Client: What is the target, and where does the binder sit?

Consultant: The target is adenosylmethionine decarboxylase, an enzyme of polyamine synthesis. The site is a helix and a neighbouring strand. The 84-residue minibinder lays its first helix against both and pairs a short strand with the target's. All structures and binding changes here are computed predictions, with no measurement to confirm them.

Client: The target sequence is: MENNGESRSTSTSIKNNKENNFKASGEMKEAFGPHLTLDLSGCKRSTLTGMQTLYNLLDTLPGQIGMTKMTLPHVVEWLDKWADTPGYSGIVMLAESHIAIHTFPDSDYVFIDIFSCRHFDVDKAVNLFVKTFKPKNIVRNVVARGIDFPKPTHIVNNETVQVIQK

The starting binder is: SEEEDQVLILELLTAIASPDTKEERERILKETAKEIHDPELRRILSKIGFERLYALYKKYLKQNNNTVNVEEFIKYFKEEMRKQ

Modelled complex:
């Protein structure tokens, strides 16, 4: 099986804001992969109500950031009981993992996440989303995922050791 | 309008953060400056280099928990440039 064959050190990771932000100290190079979360607010409402806009974004963005689609995008319309305007949820599966987007037109808001098993141009992705949804505010975070993900190893005296990376 | 300028500024900040060539980032900055309606903002953008703008953007992100409110960023940016 072709596991994540890259050799990576395991480090202690705690799911709170301050410790998850230590990625800038080099943890990203040793992690399984980055997870971008991006919250866009004050978006131009007309960009949030277009199913085609969301589909086209999910269809084209992966190639622009060096990722390979495994599926066509899947986009669904939904209407919360208390909402006046339908929102859209879209996902595309990637060889590297996924991109998911959820629009909330009544709130001029979009939630976006990209999980990847390898590094990607986060800033280019953010710029493409900003051009698409035209927000006035963003909150962005990149979390190192799988810092403790098992590395391929060979056994030496019942201890885990480095394995050959493919 | 002010709203149009806000959209343009956030697009600019995220574009210059991309690891494109220096020439492309400089081109984007100059083109954006031409489209800005606020005279003070246009003047500042016409003179600043993309490296300085990017440094201010990164500093702002760090100081504001990875959050950019573009209206507040513009106020911050003008204040920083007036200190020159």
């Amino acid at each position: 099986m072709e596991n994540n064959g890259e050799s990576r050190s395991t480090s202690t990771s705690i799911k709170n804001n301050k410790e998850n932000n230590f990625k800038a100290s080099g943890e990203m190079k040793e992690a399984f992969g980055p997870h971008l979360t991006l919250d866009l607010s004050g978006c131009k409402r007309s960009t949030l109500t277009g199913m085609q806009t969301l589909y086209n974004l999910l269809d084209t963005l992966p190639g622009q950031i060096g990722m390979t689609k495994m599926t066509l995008p899947h986009v669904v319309e939904w209407l919360d009981k208390w909402a006046d305007t339908p929102g859209y949820s879209g996902i595309v599966m990637l060889a590297e993992s996924h991109i998911a987007i959820h629009t909330f037109p009544d709130s001029d808001y979009v939630f976006i996440d990209i999980f990847s098993c390898r590094h990607f141009d986060v800033d280019k992705a953010v710029n493409l989303f900003v051009k698409t949804f035209k927000p006035k505010n963003i909150v962005r975070n990149v979390v190192a995922r799988g810092i403790d993900f098992p590395k391929p190893t060979h056994i030496v005296n019942n201890e885990t050791v480095q394995v050959i990376q493919k | 309008s002010e709203e149009e300028d806000q959209v343009l500024i956030l697009e600019l900040l995220t574009a210059i953060a991309s690891p494109d060539t220096k020439e492309e980032r400089e081109r984007i900055l100059k083109e954006t400056a031409k489209e800005i309606h606020d005279p003070e903002l246009r003047r500042i953008l016409s003179k600043i280099g993309f490296e300085r703008l990017y440094a201010l953007y990164k500093k702002y992100l760090k100081q504001n928990n990875n959050t950019v409110n573009v209206e507040e960023f513009i106020k911050y940016f003008k204040e920083e440039m007036r200190k020159q």

What happens with serine in place of the binder's Glu11, isoleucine in place of Pro19 and methionine in place of Val70?

Consultant: Predicted binding is much weaker. At the start, Glu11 in the first helix forms a salt bridge with target Lys134, loop residue Pro19 touches target Asp121, and Val70 rests against target Lys136. The mutant has no reliable placement, and no single substitution can be blamed. The starting design remains the current lead.

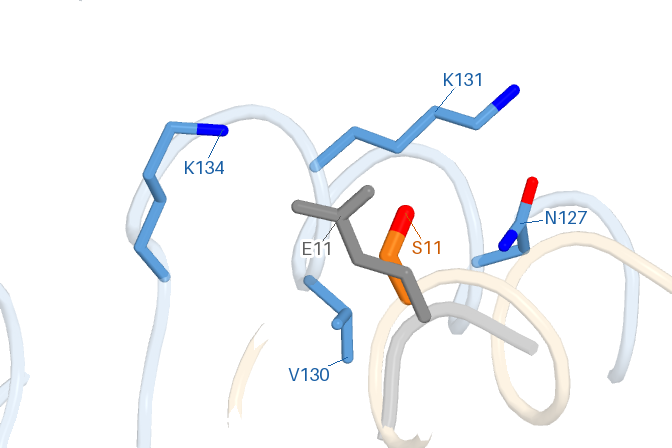
Serine (orange) in place of Glu11 (gray), overlaid on the earlier pose, with target Asn127, Val130, Lys131 and Lys134 in blue. In every panel, a dashed line is a polar contact in that particular model; the text goes by what most predictions agree on, which may be fewer bonds.

Client: And serine in place of Val68?

Consultant: That is predicted to weaken binding greatly. Val68, in the binder's strand, meets target Ile138 through backbone hydrogen bonding and packing. The mutant cannot be placed with confidence, perhaps because serine is polar and less inclined to form a strand.

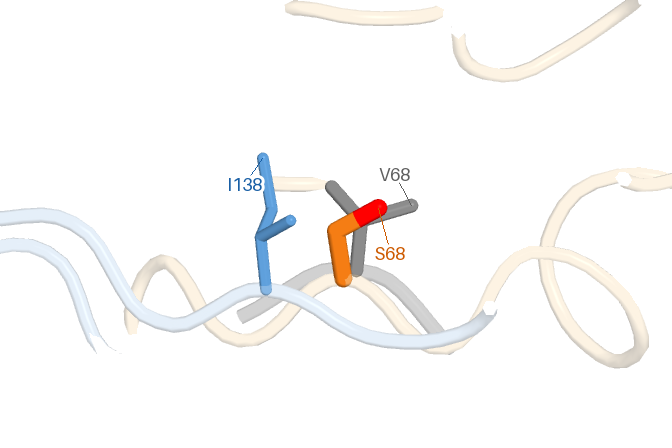
Serine in place of Val68, overlaid on the earlier pose, with target Ile138.

Client: What about glutamate in place of Ala17?

Consultant: Predicted binding is far weaker. Ala17, in the first helix, sits against target Asp123. No dependable arrangement emerges for the mutant, but a longer, negative side chain would plausibly crowd and repel that aspartate.

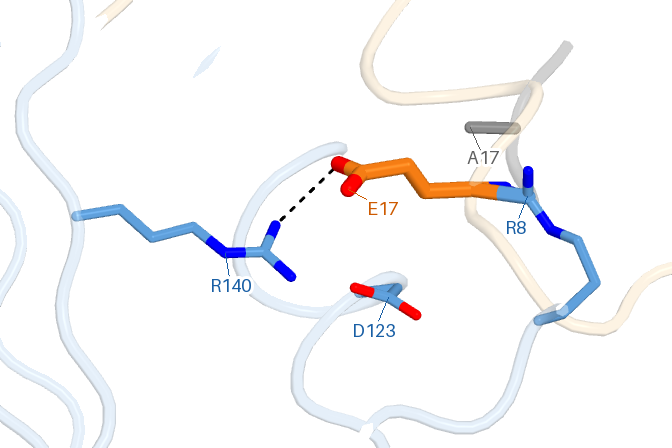
Glutamate in place of Ala17, with target Arg8, Asp123 and Arg140.

Client: Alanine in place of Pro19?

Consultant: Predicted binding is much stronger, making this the current lead. Proline touches target Asp121, whereas alanine has no lasting contact. The binder shifts: its Ser18 settles against target Asn127, while its Glu11 loses contacts with target Asn127 and Lys131. Removing the rigid proline may let the end of the helix seat better.

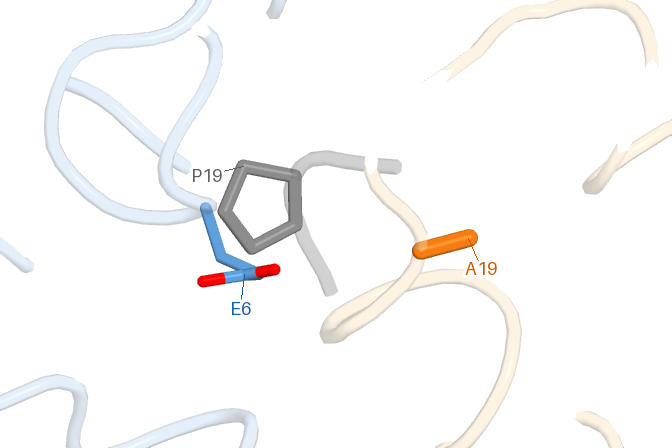
Alanine in place of Pro19, with the old binder overlaid on the new pose and target Glu6 shown.

Client: On that lead, what does alanine in place of Ser18 do?

Consultant: It is predicted to strengthen binding and is carried forward. At the end of the first helix, alanine gives up serine's hydrogen bond to target Asn127 but still nestles against that residue and target Lys124. Backbone hydrogen bonds appear between Ala18 and target Lys23, and between binder Ala15 and target Asn127. Alanine's preference for helices may also help.

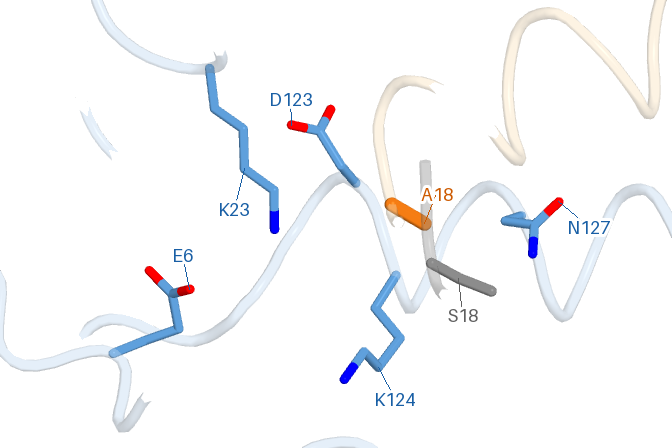
Alanine in place of Ser18, with target Glu6, Lys23, Asp123, Lys124 and Asn127.

Client: How about histidine in place of Ala17?

Consultant: Predicted binding is much weaker than the current lead's. Histidine still touches target Asp123, but the binder moves and its Val68 no longer packs against target Ile138. Together with the glutamate mutant, this suggests little room at position 17.

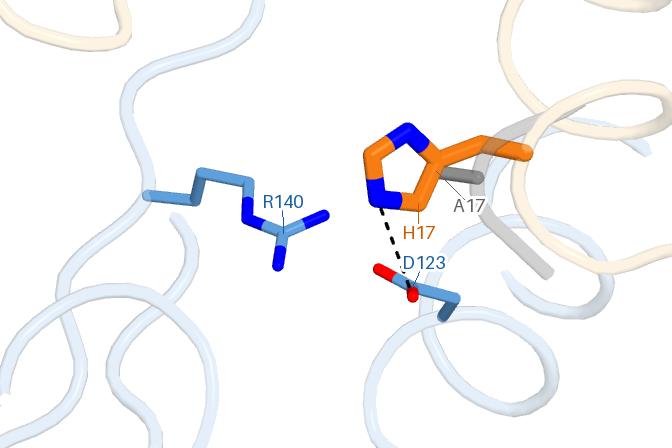
Histidine in place of Ala17, with target Asp123 and Arg140.

Client: Valine in place of Leu10, glycine in place of Ala17 and asparagine in place of Arg25?

Consultant: Together they are predicted to weaken binding. The pose changes, and position 10 in the first helix trades target Pro135 for Val130 while keeping target Lys136 and Ile138. Glycine exchanges contact with target Asp123 for a backbone hydrogen bond to target Lys18. Position 25, in the second helix, lets go of target Phe22. Lost packing or a floppier helix could be responsible, but the effects cannot be separated.

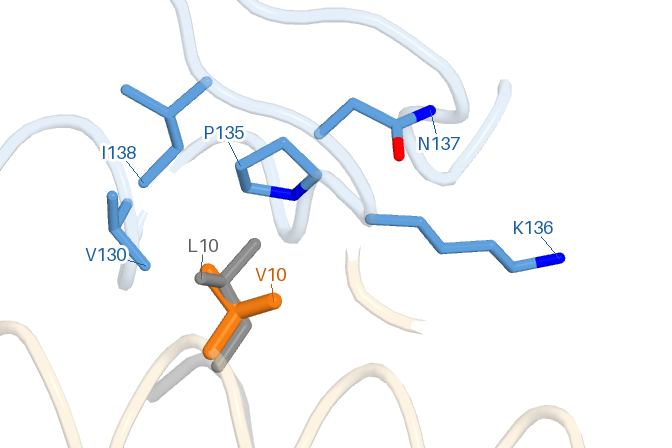
Valine in place of Leu10, with target Val130, Pro135, Lys136, Asn137 and Ile138.

Client: What of alanine in place of Val7?

Consultant: Predicted binding is weaker. Val7, in the first helix, leans on target Lys134, and alanine seems too short to reach it. Lysine's long hydrocarbon stem can make a good partner for a nonpolar side chain. Packing between binder Val68 and target Ile138 also disappears.

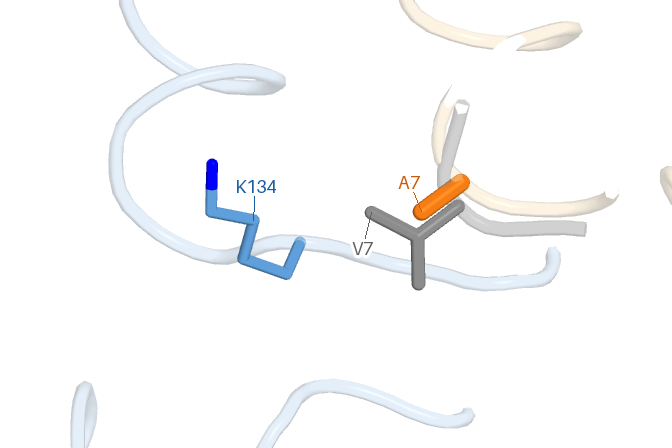
Alanine in place of Val7, with target Lys134.

Client: Lysine in place of Ala15?

Consultant: This substitution is predicted to weaken binding sharply. Ala15, in the first helix, has a backbone hydrogen bond with target Asn127, which lysine only grazes. The long, charged side chain may prevent a close approach.

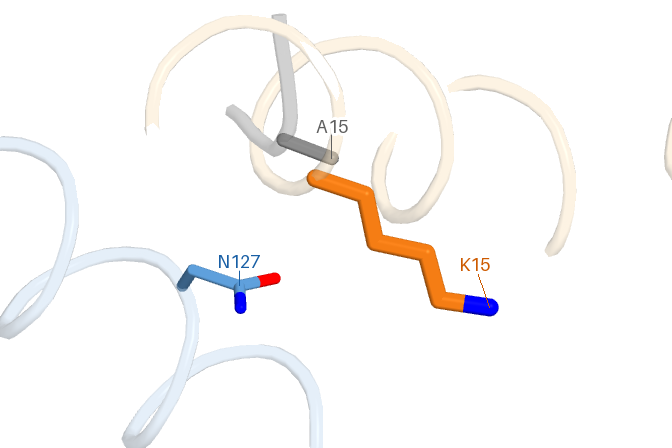
Lysine in place of Ala15, with target Asn127.

Client: And histidine in place of Asp20?

Consultant: Predicted binding is about the same, so the current lead stays. This loop aspartate forms salt bridges with target Lys23 and Lys124 but lies near the negative target Asp121. Histidine gives up the bridges and hydrogen-bonds to Asp121, so losses and gains may cancel.

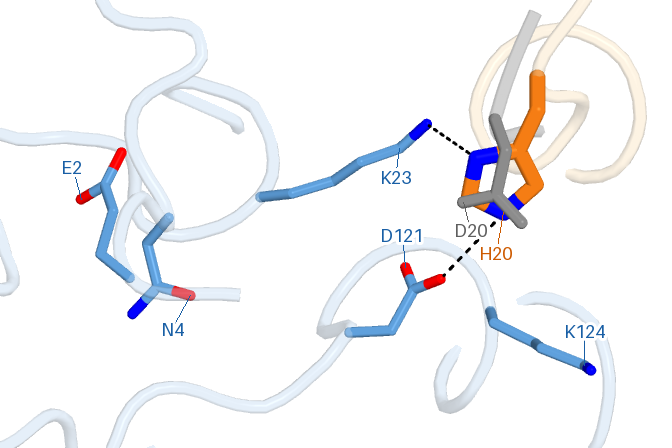
Histidine in place of Asp20, with target Glu2, Asn4, Lys23, Asp121 and Lys124.

Client: What about phenylalanine in place of Leu10, threonine in place of Ala18 and tryptophan in place of Tyr57?

Consultant: Predicted binding is far weaker. In the current lead, Leu10 fits against target Pro135, Lys136 and Ile138, Ala18 meets target Lys124 and Asn127, and Tyr57 in the fourth helix brushes target Ile138. All three substitutions add bulk, so crowding is plausible, but the mutant's placement is too uncertain to show it.

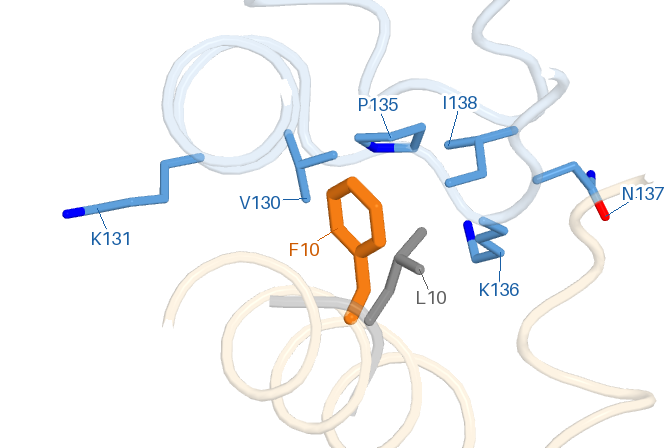
Phenylalanine in place of Leu10, overlaid on the earlier pose, with target Val130, Lys131 and Pro135 through Ile138.

Client: Serine in place of Val7, glutamate in place of Asp20 and isoleucine in place of Val68?

Consultant: The combination is predicted to weaken binding. Serine hardly reaches target Lys134, glutamate loses aspartate's salt bridges, and isoleucine keeps valine's contacts with target Ile138. Position 7 is a reasonable suspect given the alanine mutant there, though these substitutions are not tested separately.

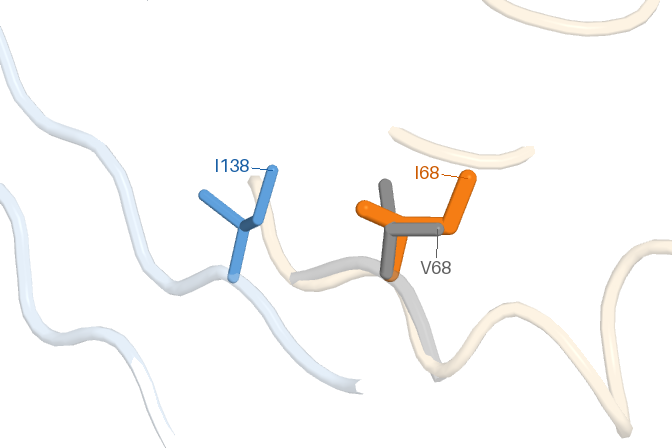
Isoleucine in place of Val68, with target Ile138.

Client: How does methionine in place of Asn66 fare?

Consultant: It leaves predicted binding essentially unchanged and is not kept. This loop position retains its backbone hydrogen bond with target Arg140, and swaps a hydrogen bond to target Asn141 for packing against Arg140. The backbone probably matters more than the side chain here.

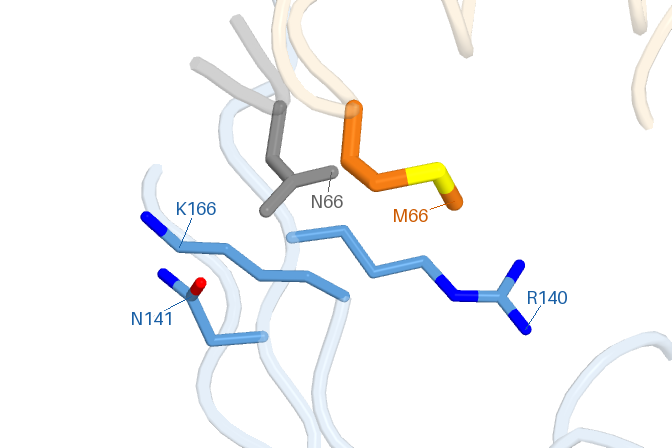
Methionine in place of Asn66, with target Arg140, Asn141 and Lys166.

Client: Isoleucine in place of Glu3?

Consultant: Predicted binding holds about level, and the current lead stands. Glu3, early in the first helix, rests on target Lys136. Isoleucine only skims that lysine, but binder Gln6 picks up the contact, which may compensate.

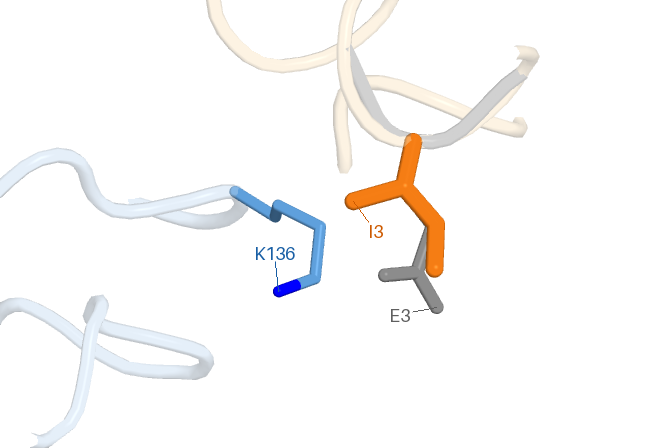
Isoleucine in place of Glu3, with the old binder overlaid on the new pose and target Lys136 shown.

Client: And glutamine in place of Ser46, glutamate in place of Leu61 and alanine in place of Val70?

Consultant: Predicted binding is stronger, and all three are carried forward. Position 46, in the third helix, has no consistent target contact either way. Glu61, in the fourth, just reaches target Arg140, where leucine makes no stable contact, so opposite charges might help. Ala70, in the fifth, keeps valine's backbone hydrogen bond and packing with target Lys136, which binder Gln6 and Val7 now also touch. Some packing is lost elsewhere, including that of binder Val68 against target Ile138, and the contacts single out no cause.

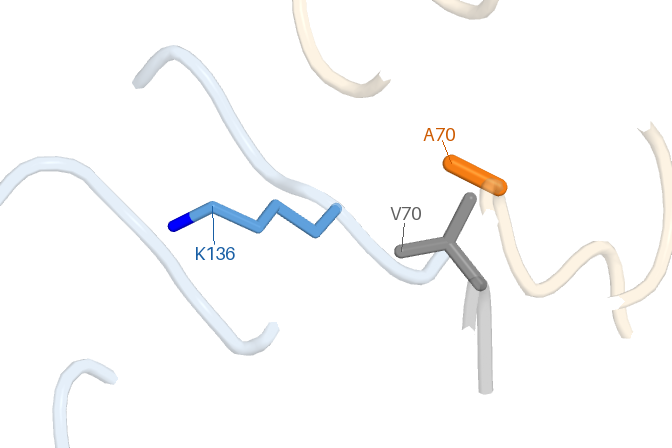
Alanine in place of Val70, with target Lys136.

Client: Which design is best overall?

Consultant: That mutant, whose predicted binding is much stronger than the starting design's, with a confidently modelled interface. It carries alanine in place of Ser18, Pro19 and Val70, glutamine in place of Ser46 and glutamate in place of Leu61.

Its sequence is: SEEEDQVLILELLTAIAAADTKEERERILKETAKEIHDPELRRILQKIGFERLYALYKKYEKQNNNTVNAEEFIKYFKEEMRKQ

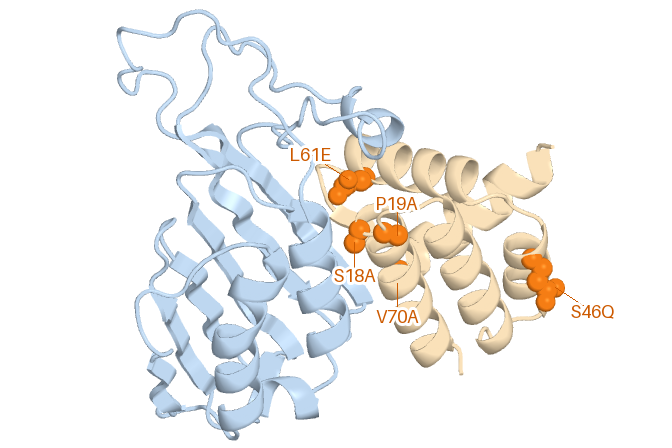
The final complex, with the target pale blue, the binder pale orange and side chains that differ from the start as orange spheres.

Client: So what does this target want from a binder?

Consultant: The predictions favor a close-fitting helix beside a paired strand. On the binder's helix, nonpolar Val7 and Leu10 cover target Lys134, Lys136 and Ile138, Glu11 offers a negative charge to target Lys134, and Thr14 hydrogen-bonds to target Asn127. Alanine is favored at binder positions 15, 17, 18 and 19, around the helix's end.

Binder positions 66, 68 and 70 bond through their backbones to target Arg140, Ile138 and Lys136, respectively. Positions 66 and 70 appear to allow some variety, while 68 seems to need a branched, nonpolar side chain. The predictions argue against long side chains at 15 or 17, proline at 19, a smaller residue at 7 and serine at 68.